# DUF5678 domain-containing protein and a nanobody: a walk through the mutations

The target is a DUF5678 domain-containing protein from the Parcubacteria group; the sequence shown may be one domain of it.

Target sequence: MSEKFIGKNIKLSLEFDRYLSKHPDTFKKIPKGACVVITVKGDDAFNRQSKILVDKTRTKTRKCIEARKEGSRWILQPSAV

Starting nanobody, numbered sequentially from its first residue: QVQLVESGGGLVQAGDSLRLSCAASGRLFDIIALAWFRQAPGKEREFVAAISWDDDSPYYADSVRGRFTISKDNAKNTVNLRMNSLKSEDTAIYYCAAQTFGFVYDEDSRKRNFYWGQGTQVTVSS

Structure prediction before any mutation:
């Protein structure tokens, strides 16, 4: 699972970008300058790696928001990281 | 920003090898991974291979695993894709991409999960 983390993260990031293009009201809810952490309901190993990666690259002044994929839906939540 | 320039594409025969290169320049400190994608006519852009910026761990799509090798030259900030045993199904425009750690919302970066090169054509004839 972790050996494919980068590939899955890339695919999900493209899916999320496409979702935001079709849902401008959701796009407007993302704070300016925020980083986005991608997570997937039910994939704890991926979610752990995703949060570790963001934490390694986060700056102190940049807020992060979680974009959680649940089936065909994307849910925006505050990031615990 | 980040600029990506691909090179090495061309016309080859099935079974041949080809090496693509992607030179990265600009503000590289936010990069998480460098990747290759490809797009055949009439199809969606699909993932081919990626390499982690931090530890050089490679990742491959199942369709290319064992035939393609991705590598990074840190001194030149280049990523290479060595493609062996090419098939006609590998015919596509190949794009280099840089993934950043987050999604920065503003008018110019609304779609910038990735920085993209212009692409290089690979054509594999029978």
């Amino acid at each position: 699972m972790s050996e494919k983390f980068i590939g899955k993260n890339i695919k999900l990031s493209l899916e999320f970008d496409r979702y935001l293009s079709k849902h401008p009201d959701t796009f407007k809810k993302i704070p300016k300058g925020a980083c986005v952490v991608i997570t997937v309901k039910g994939d704890d190993a991926f979610n752990r790696q995703s949060k570790i990666l963001v934490d390694k690259t986060r700056t102190k002044t940049r807020k992060c928001i979680e974009a959680r994929k649940e089936g065909s839906r994307w849910i925006l939540q505050p990031s615990a990281v | 920003q980040v600029q990506l320039v691909e090179s090495g594409g061309g016309l080859v025969q099935a079974g041949d090898s080809l090496r693509l290169s992607c030179a990265a320049s600009g503000r590289l400190f936010d990069i998480i991974a460098l990747a290759w994608f490809r797009q055949a006519p009439g199809k969606e852009r699909e993932f081919v291979a990626a390499i982690s910026w931090d530890d050089d761990s490679p990742y491959y799509a199942d369709s290319v695993r064992g035939r393609f090798t991705i590598s990074k030259d840190n001194a030149k900030n280049t990523v290479n894709l060595r493609m062996n045993s090419l098939k006609s199904e590998d015919t596509a425009i190949y794009y280099c991409a840089a993934q950043t750690f987050g999604f920065v919302y503003d008018e110019d970066s609304r779609k910038r999960n990735f920085y993209w090169g212009q692409g290089t054509q690979v054509t594999v004839s029978s």

Both the structures and the binding outcomes described here were computed from modelled complexes of nanobody and target; none was measured.

## 1. D54E

The mutation D54E, in CDR2, left predicted affinity about where it was, so the starting design remained the current lead. Asp54 of the nanobody had formed a salt bridge with the target's Lys56. Glu54 was not placed confidently, so its contacts could not be read. Glutamate keeps the negative charge and is only slightly longer, which may be why so little changed.

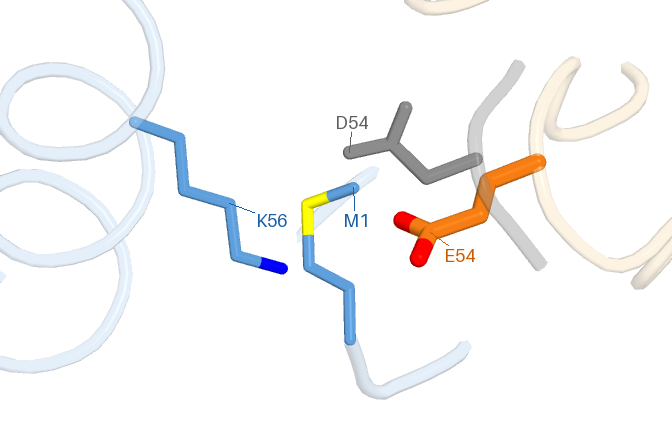
Close-up of D54E near target residues Met1 and Lys56, with the old side chain in gray, the new one in orange and the target in blue. Here and below, any dashes link polar atoms that lie close in one sampled model; only those that persist from model to model count as bonds in the text.

## 2. I32M/F103V/R110L

This variant joined I32M in CDR1 with F103V and R110L in CDR3. The predicted effect was close to nil, and the lead did not change. Met32 kept the contact that Ile32 had made with the target's Leu53. Phe103 had packed against Phe16, Leu20 and Val36; the smaller Val103 held on to Val36, reached Ile30, and formed backbone-to-backbone hydrogen bonds with Gly33 and Ala34. Arg110 had only grazed Phe27, whereas Leu110 packed against Ser21 and Phe27. Gains and losses may have offset one another, but the three mutations cannot be separated.

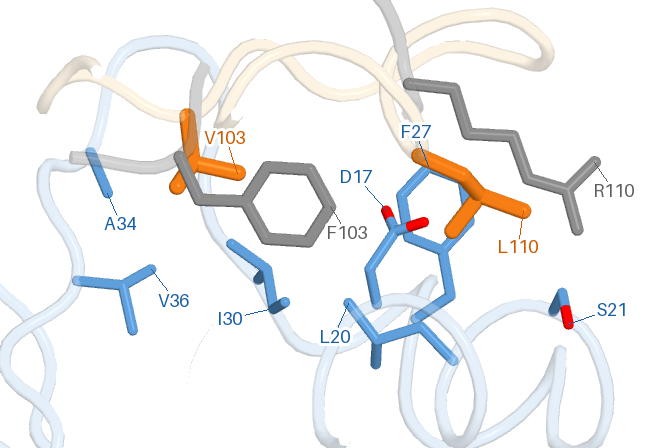
Close-up of F103V and R110L near target residues Asp17, Leu20, Ser21, Phe27, Ile30, Ala34 and Val36.

## 3. A33I

With the single mutation A33I, in CDR1, predicted affinity was higher, and the variant became the current lead. Ala33 had made only slight contact with the target's Ile6, a helix residue. Ile33 packed against Met1, Ile6 and Ile10. The likely reason is size: a larger hydrophobic side chain covers more of this greasy patch than alanine can.

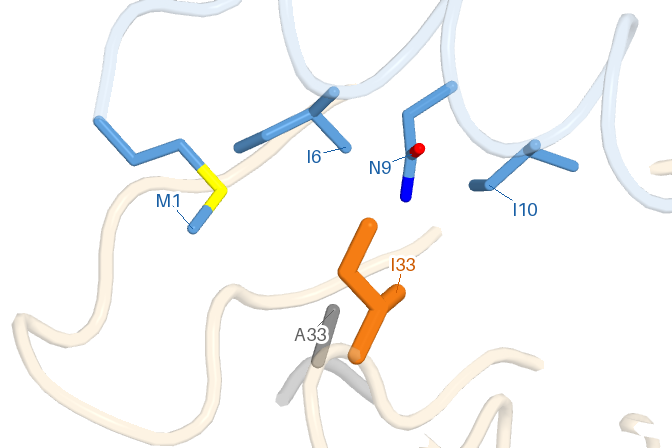
Close-up of A33I near target residues Met1, Ile6, Asn9 and Ile10.

## 4. R27W/I33V/Q99Y

Here R27W and I33V, both in CDR1, were combined with Q99Y in CDR3. Predicted affinity fell sharply, and the variant was dropped. In the lead, Arg27 sat near the target's Arg62, a like charge; Ile33 packed against Met1, Ile6 and Ile10; and Gln99 hydrogen-bonded to Asn9. None of the three replacements was placed confidently. The contacts therefore cannot show which mutation did the damage, or how.

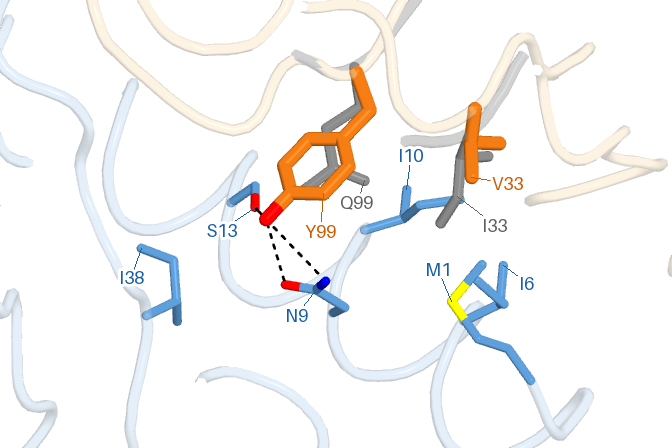
Close-up of I33V and Q99Y near target residues Met1, Ile6, Asn9, Ile10, Ser13 and Ile38.

## 5. F103S

F103S, alone in CDR3, produced no real change in predicted affinity, so the current lead stood. Phe103 had packed against the target's Phe16, on a helix, and Val36, on a strand. The small, polar Ser103 lost that packing, though its backbone formed a hydrogen bond with the backbone of Ala34. The contacts do not fully explain why giving up an aromatic ring cost so little.

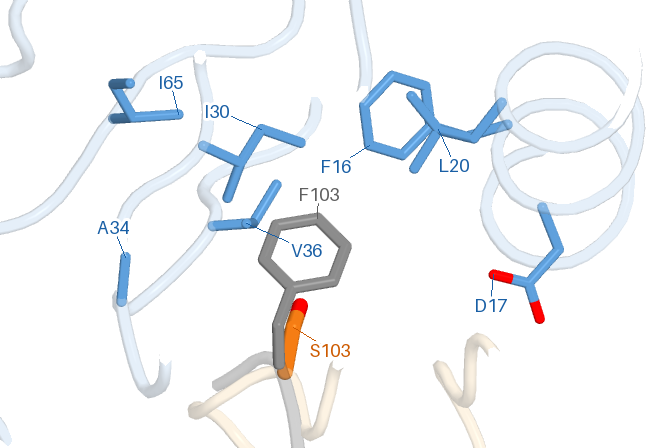
Close-up of F103S near target residues Phe16, Asp17, Leu20, Ile30, Ala34, Val36 and Ile65.

## 6. K111L/N113P

Two CDR3 mutations, K111L and N113P, came together, and the predicted effect was positive: this variant became the current lead. Neither Lys111 nor Leu111 held a steady contact with the target. Asn113 had lightly touched Ser13 and Asp17 on the target's helix, and Pro113 packed against both. That firmer packing may have contributed, but the pair was not split, so neither mutation can claim the gain.

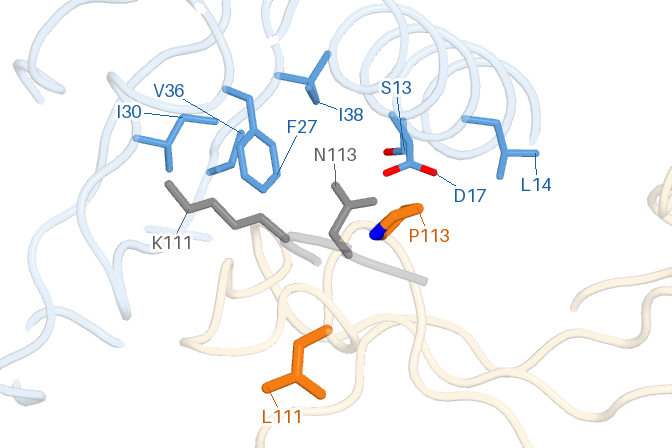
Close-up of K111L and N113P near target residues Ser13, Leu14, Asp17, Phe27, Ile30, Val36 and Ile38.

## 7. F101A/D108S

For F101A with D108S, both in CDR3, predicted affinity rose again, and the variant was carried forward as the lead. Phe101 had packed against the target's Thr57; Ala101, though much smaller, packed against both Val54 and Thr57. Residue 108 had no steady contact before or after. Elsewhere, Phe103 gained packing on Asp17, while Tyr105 packed against Pro31 and its side chain hydrogen-bonded to the backbone of Ile30. Perhaps the smaller residue at 101 let the neighboring loop sit more favorably, though D108S changed at the same time.

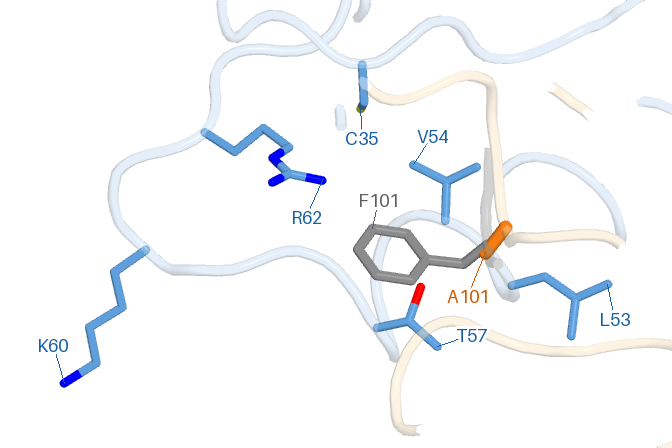
Close-up of F101A near target residues Cys35, Leu53, Val54, Thr57, Lys60 and Arg62.

## 8. L111P/P113N

L111P and P113N again altered CDR3 positions 111 and 113. Predicted affinity was lower, and the lead was kept. By now Leu111 packed against the target's Phe27, Ile30 and Val36; Pro111 retained only Phe27. Pro113 had packed against Asp17, while Asn113 packed against Val36 instead. Ile33 also lost Met1, and Phe103 lost Ser13 and Asp17, despite a few new contacts elsewhere. The reduced hydrophobic cover at 111 is a plausible cause, but the mutations were not tested apart.

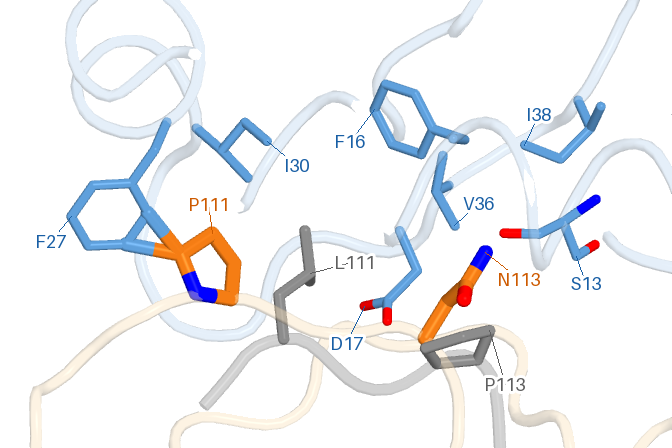
Close-up of L111P and P113N near target residues Ser13, Phe16, Asp17, Phe27, Ile30, Val36 and Ile38.

## 9. D30S/F114I

D30S in CDR1 was paired with F114I in CDR3, and the predicted effect was strongly negative; the lead stayed in place. Asp30 had lightly touched the target's Thr57, and Ser30 had no steady contact. Ile114 still packed against Ile10 and Leu14, as Phe114 had. The whole binder shifted, however: Ile33 moved away from Ile6 and Ile10 toward Leu53, and Phe37 lost Leu14. Isoleucine lacks the flat aromatic ring of phenylalanine, which may matter at 114, but D30S could also have played a part.

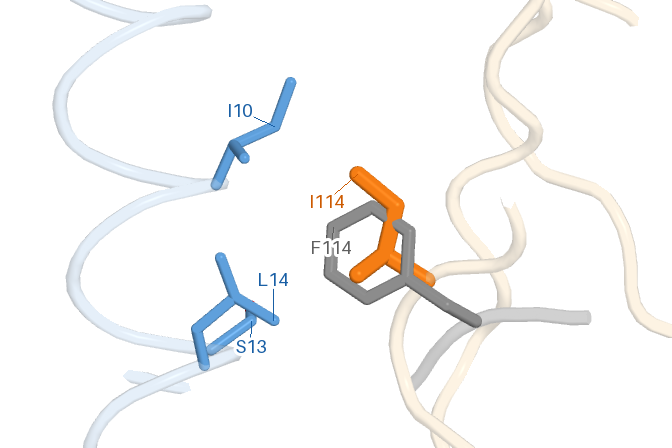
Close-up of F114I near target residues Ile10, Ser13 and Leu14.

## 10. P58A/V104T/S109G

This variant carried P58A in CDR2 with V104T and S109G in CDR3. Its predicted affinity was higher, making it the current lead. Ala58 lightly touched the target's Glu3 and Ile6, where Pro58 had touched only Glu3. Thr104 lost a faint contact with Arg62. Ser109 had hydrogen-bonded to Lys32; Gly109 merely brushed Phe27. Elsewhere, Asp30 packed against Thr57, the backbone of Gly102 hydrogen-bonded to that of Val36, and the side chain of Tyr105 switched its hydrogen bond from the backbone of Ile30 to that of Ala34. Phe103 lost its packing on Asp17 and its backbone bond to Val36. These contacts do not reveal which mutation helped.

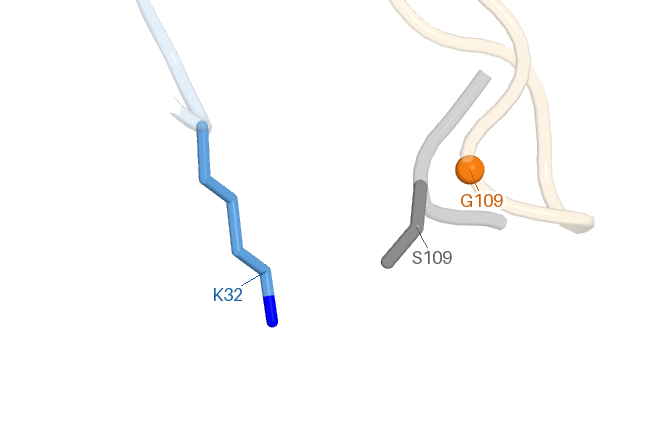
Close-up of S109G near target residue Lys32.

## 11. S52A/G102S/F114I

S52A in CDR2 joined G102S and F114I in CDR3. Predicted affinity dropped by a large margin, and the variant was set aside. Ala52 still packed against the target's Met1, as Ser52 had. Gly102 gave up its backbone hydrogen bond with Val36, and Ser102 made only light contact with Gly33, Ala34 and Cys35. Ile114 kept Leu14 but lost Ile10. Asp54 regained a salt bridge with Lys56, yet Asp30, Ile33 and Ala101 each lost a contact. Any side chain at 102 may crowd the strand there, though three mutations share this result.

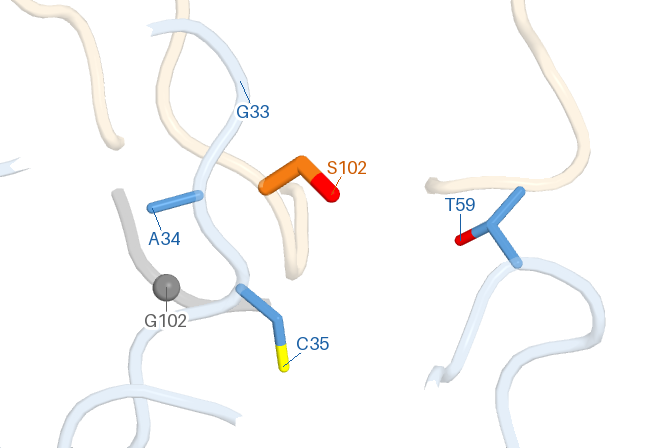
Close-up of G102S near target residues Gly33, Ala34, Cys35 and Thr59, with the old binder laid onto the new pose.

## 12. Q99N/F103Q

With Q99N and F103Q, both in CDR3, the predicted effect was heavily negative, and the lead held. Gln99 had hydrogen-bonded to the target's Asn9 and Ser13 on the helix; Asn99 only brushed them, perhaps because its side chain is shorter. Phe103 had packed against Ser13, Phe16, Val36 and Ile38, whereas Gln103 kept just a backbone hydrogen bond with Val36. Tyr105 shifted onto Leu20, Phe27 and Ile30. Since F103S had been neutral in an earlier lead, polarity at 103 is not a secure explanation.

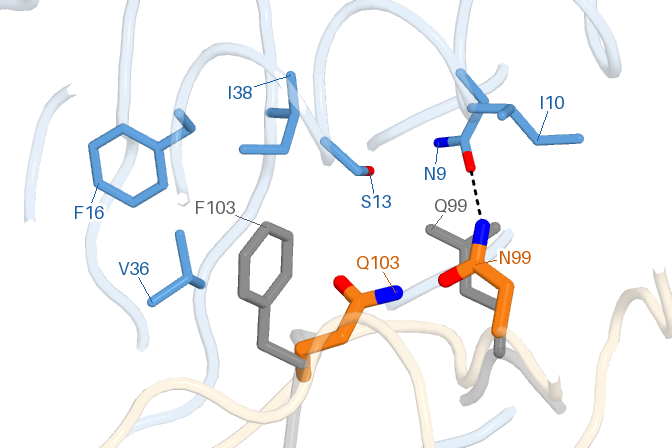
Close-up of Q99N and F103Q near target residues Asn9, Ile10, Ser13, Phe16, Val36 and Ile38.

## 13. I32Q/G102V

I32Q in CDR1 and G102V in CDR3 together brought a large fall in predicted affinity, so the lead was unchanged. Gln32 still packed against the target's Leu53, as Ile32 had. Val102 packed against Gly33 and Arg62, but the backbone hydrogen bond between Gly102 and Val36 was gone; Ala101 formed one with Val36 instead. Asp30 and Ala101 both lost Thr57. The added bulk at 102 is again a possible cause, with I32Q not ruled out.

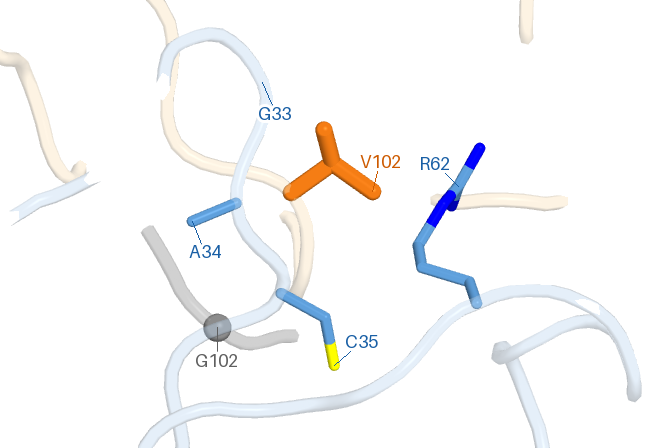
Close-up of G102V near target residues Gly33, Ala34, Cys35 and Arg62, with the old binder laid onto the new pose.

## 14. F29Y/D30L

F29Y and D30L, neighbors in CDR1, made no appreciable difference to predicted affinity, and the lead was retained. Tyr29 touched the target's Thr57 as lightly as Phe29 had. Asp30 had packed against Thr57, and Leu30 only grazed it. Meanwhile, the side chain of Tyr105 gained a hydrogen bond to the backbone of Gly33. The contacts made here were small to begin with, so there was probably little to lose.

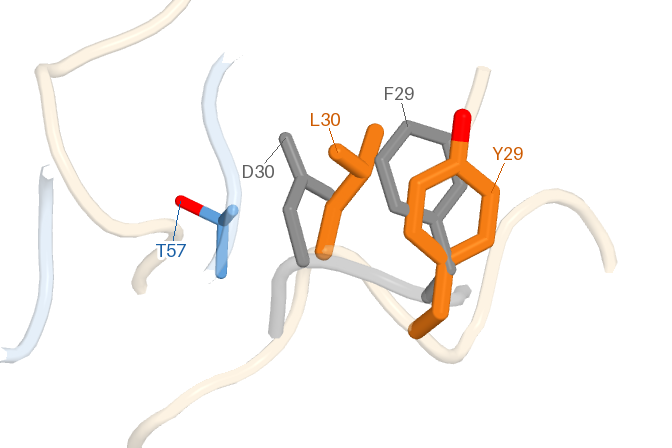
Close-up of F29Y and D30L near target residue Thr57.

## 15. Y59L/G102L

Y59L in CDR2 was combined with G102L in CDR3; predicted affinity was far lower, and the variant was not adopted. Tyr59 had packed against the target's Glu3, Ile6 and Gly7, and Leu59 lost Gly7. Leu102 packed against Cys35 but without the backbone hydrogen bond to Val36. Tyr105 lost its bond to the backbone of Ala34, and Leu111 lost Val36. Bulk at 102 may have disturbed the loop, though the loss of an aromatic ring at 59 could also have counted.

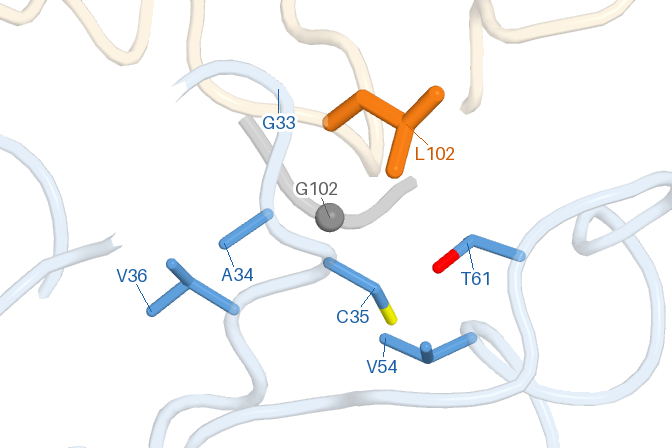
Close-up of G102L near target residues Gly33, Ala34, Cys35, Val36, Val54 and Thr61.

## 16. S52T/S57R/P113W

S52T and S57R, in CDR2, came with P113W in CDR3. Predicted affinity fell steeply, and the lead was not replaced. Thr52 made lighter contact with the target's Met1 than Ser52 had. Ser57 had used its side chain to hydrogen-bond to the backbone of Met1; Arg57 barely reached that residue. Trp113 packed against Ser13, Phe16, Val36 and Ile38, but the binder shifted, and Ile33 and Asp55 both lost Met1. Tryptophan's size may have forced the shift, though the mutations were not separated.

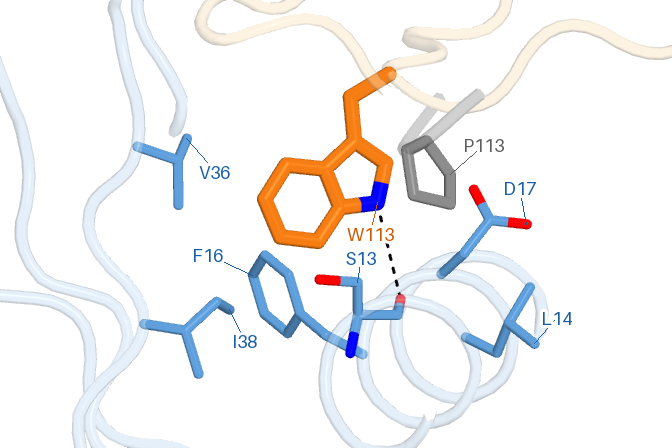
Close-up of P113W near target residues Ser13, Leu14, Phe16, Asp17, Val36 and Ile38.

## The final design

The best design overall was the variant from section 10. It carried A33I, P58A, F101A, V104T, D108S, S109G, K111L and N113P, and its predicted affinity was far higher than that of the starting design.

Final nanobody sequence: QVQLVESGGGLVQAGDSLRLSCAASGRLFDIIILAWFRQAPGKEREFVAAISWDDDSAYYADSVRGRFTISKDNAKNTVNLRMNSLKSEDTAIYYCAAQTAGFTYDESGRLRPFYWGQGTQVTVSS

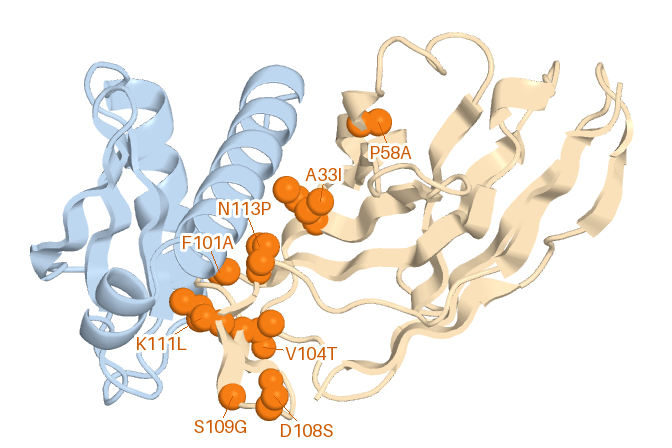
The whole final complex, with the target in pale blue, the nanobody in pale orange and the side chains that differ from the start as orange spheres.

## What this target wants from a binder

The predictions favor a hydrophobic side chain at position 33 that fills the patch formed by Met1, Ile6 and Ile10. Isoleucine there is the clearest lesson, because A33I was tested alone. Nearby, Tyr59 is worth keeping against Glu3, Ile6 and Gly7, as are the small polar Ser52 and Ser57 beside Met1, though their replacements were tested only in combinations.

In CDR3, the predictions favor glycine at 102: serine, valine and leucine each appeared in a much weaker variant and lost the backbone bond to Val36, always alongside other mutations. Phe114 suits Ile10 and Leu14, and both variants with isoleucine there fared badly. Gln99 suits Asn9 and Ser13, while asparagine and tyrosine came with large losses. Small Ala101, hydrophobic Leu111 and compact Pro113 all belong to the best design, but their separate shares are unknown.

Some positions look more forgiving. Glutamate replaced Asp54 at no predicted cost, and Phe103 tolerated serine in an earlier lead, although glutamine came with a large loss beside Q99N. What the predictions advise against is bulk at 102 or 113, and trading away the hydrophobic cover at 33 or 111.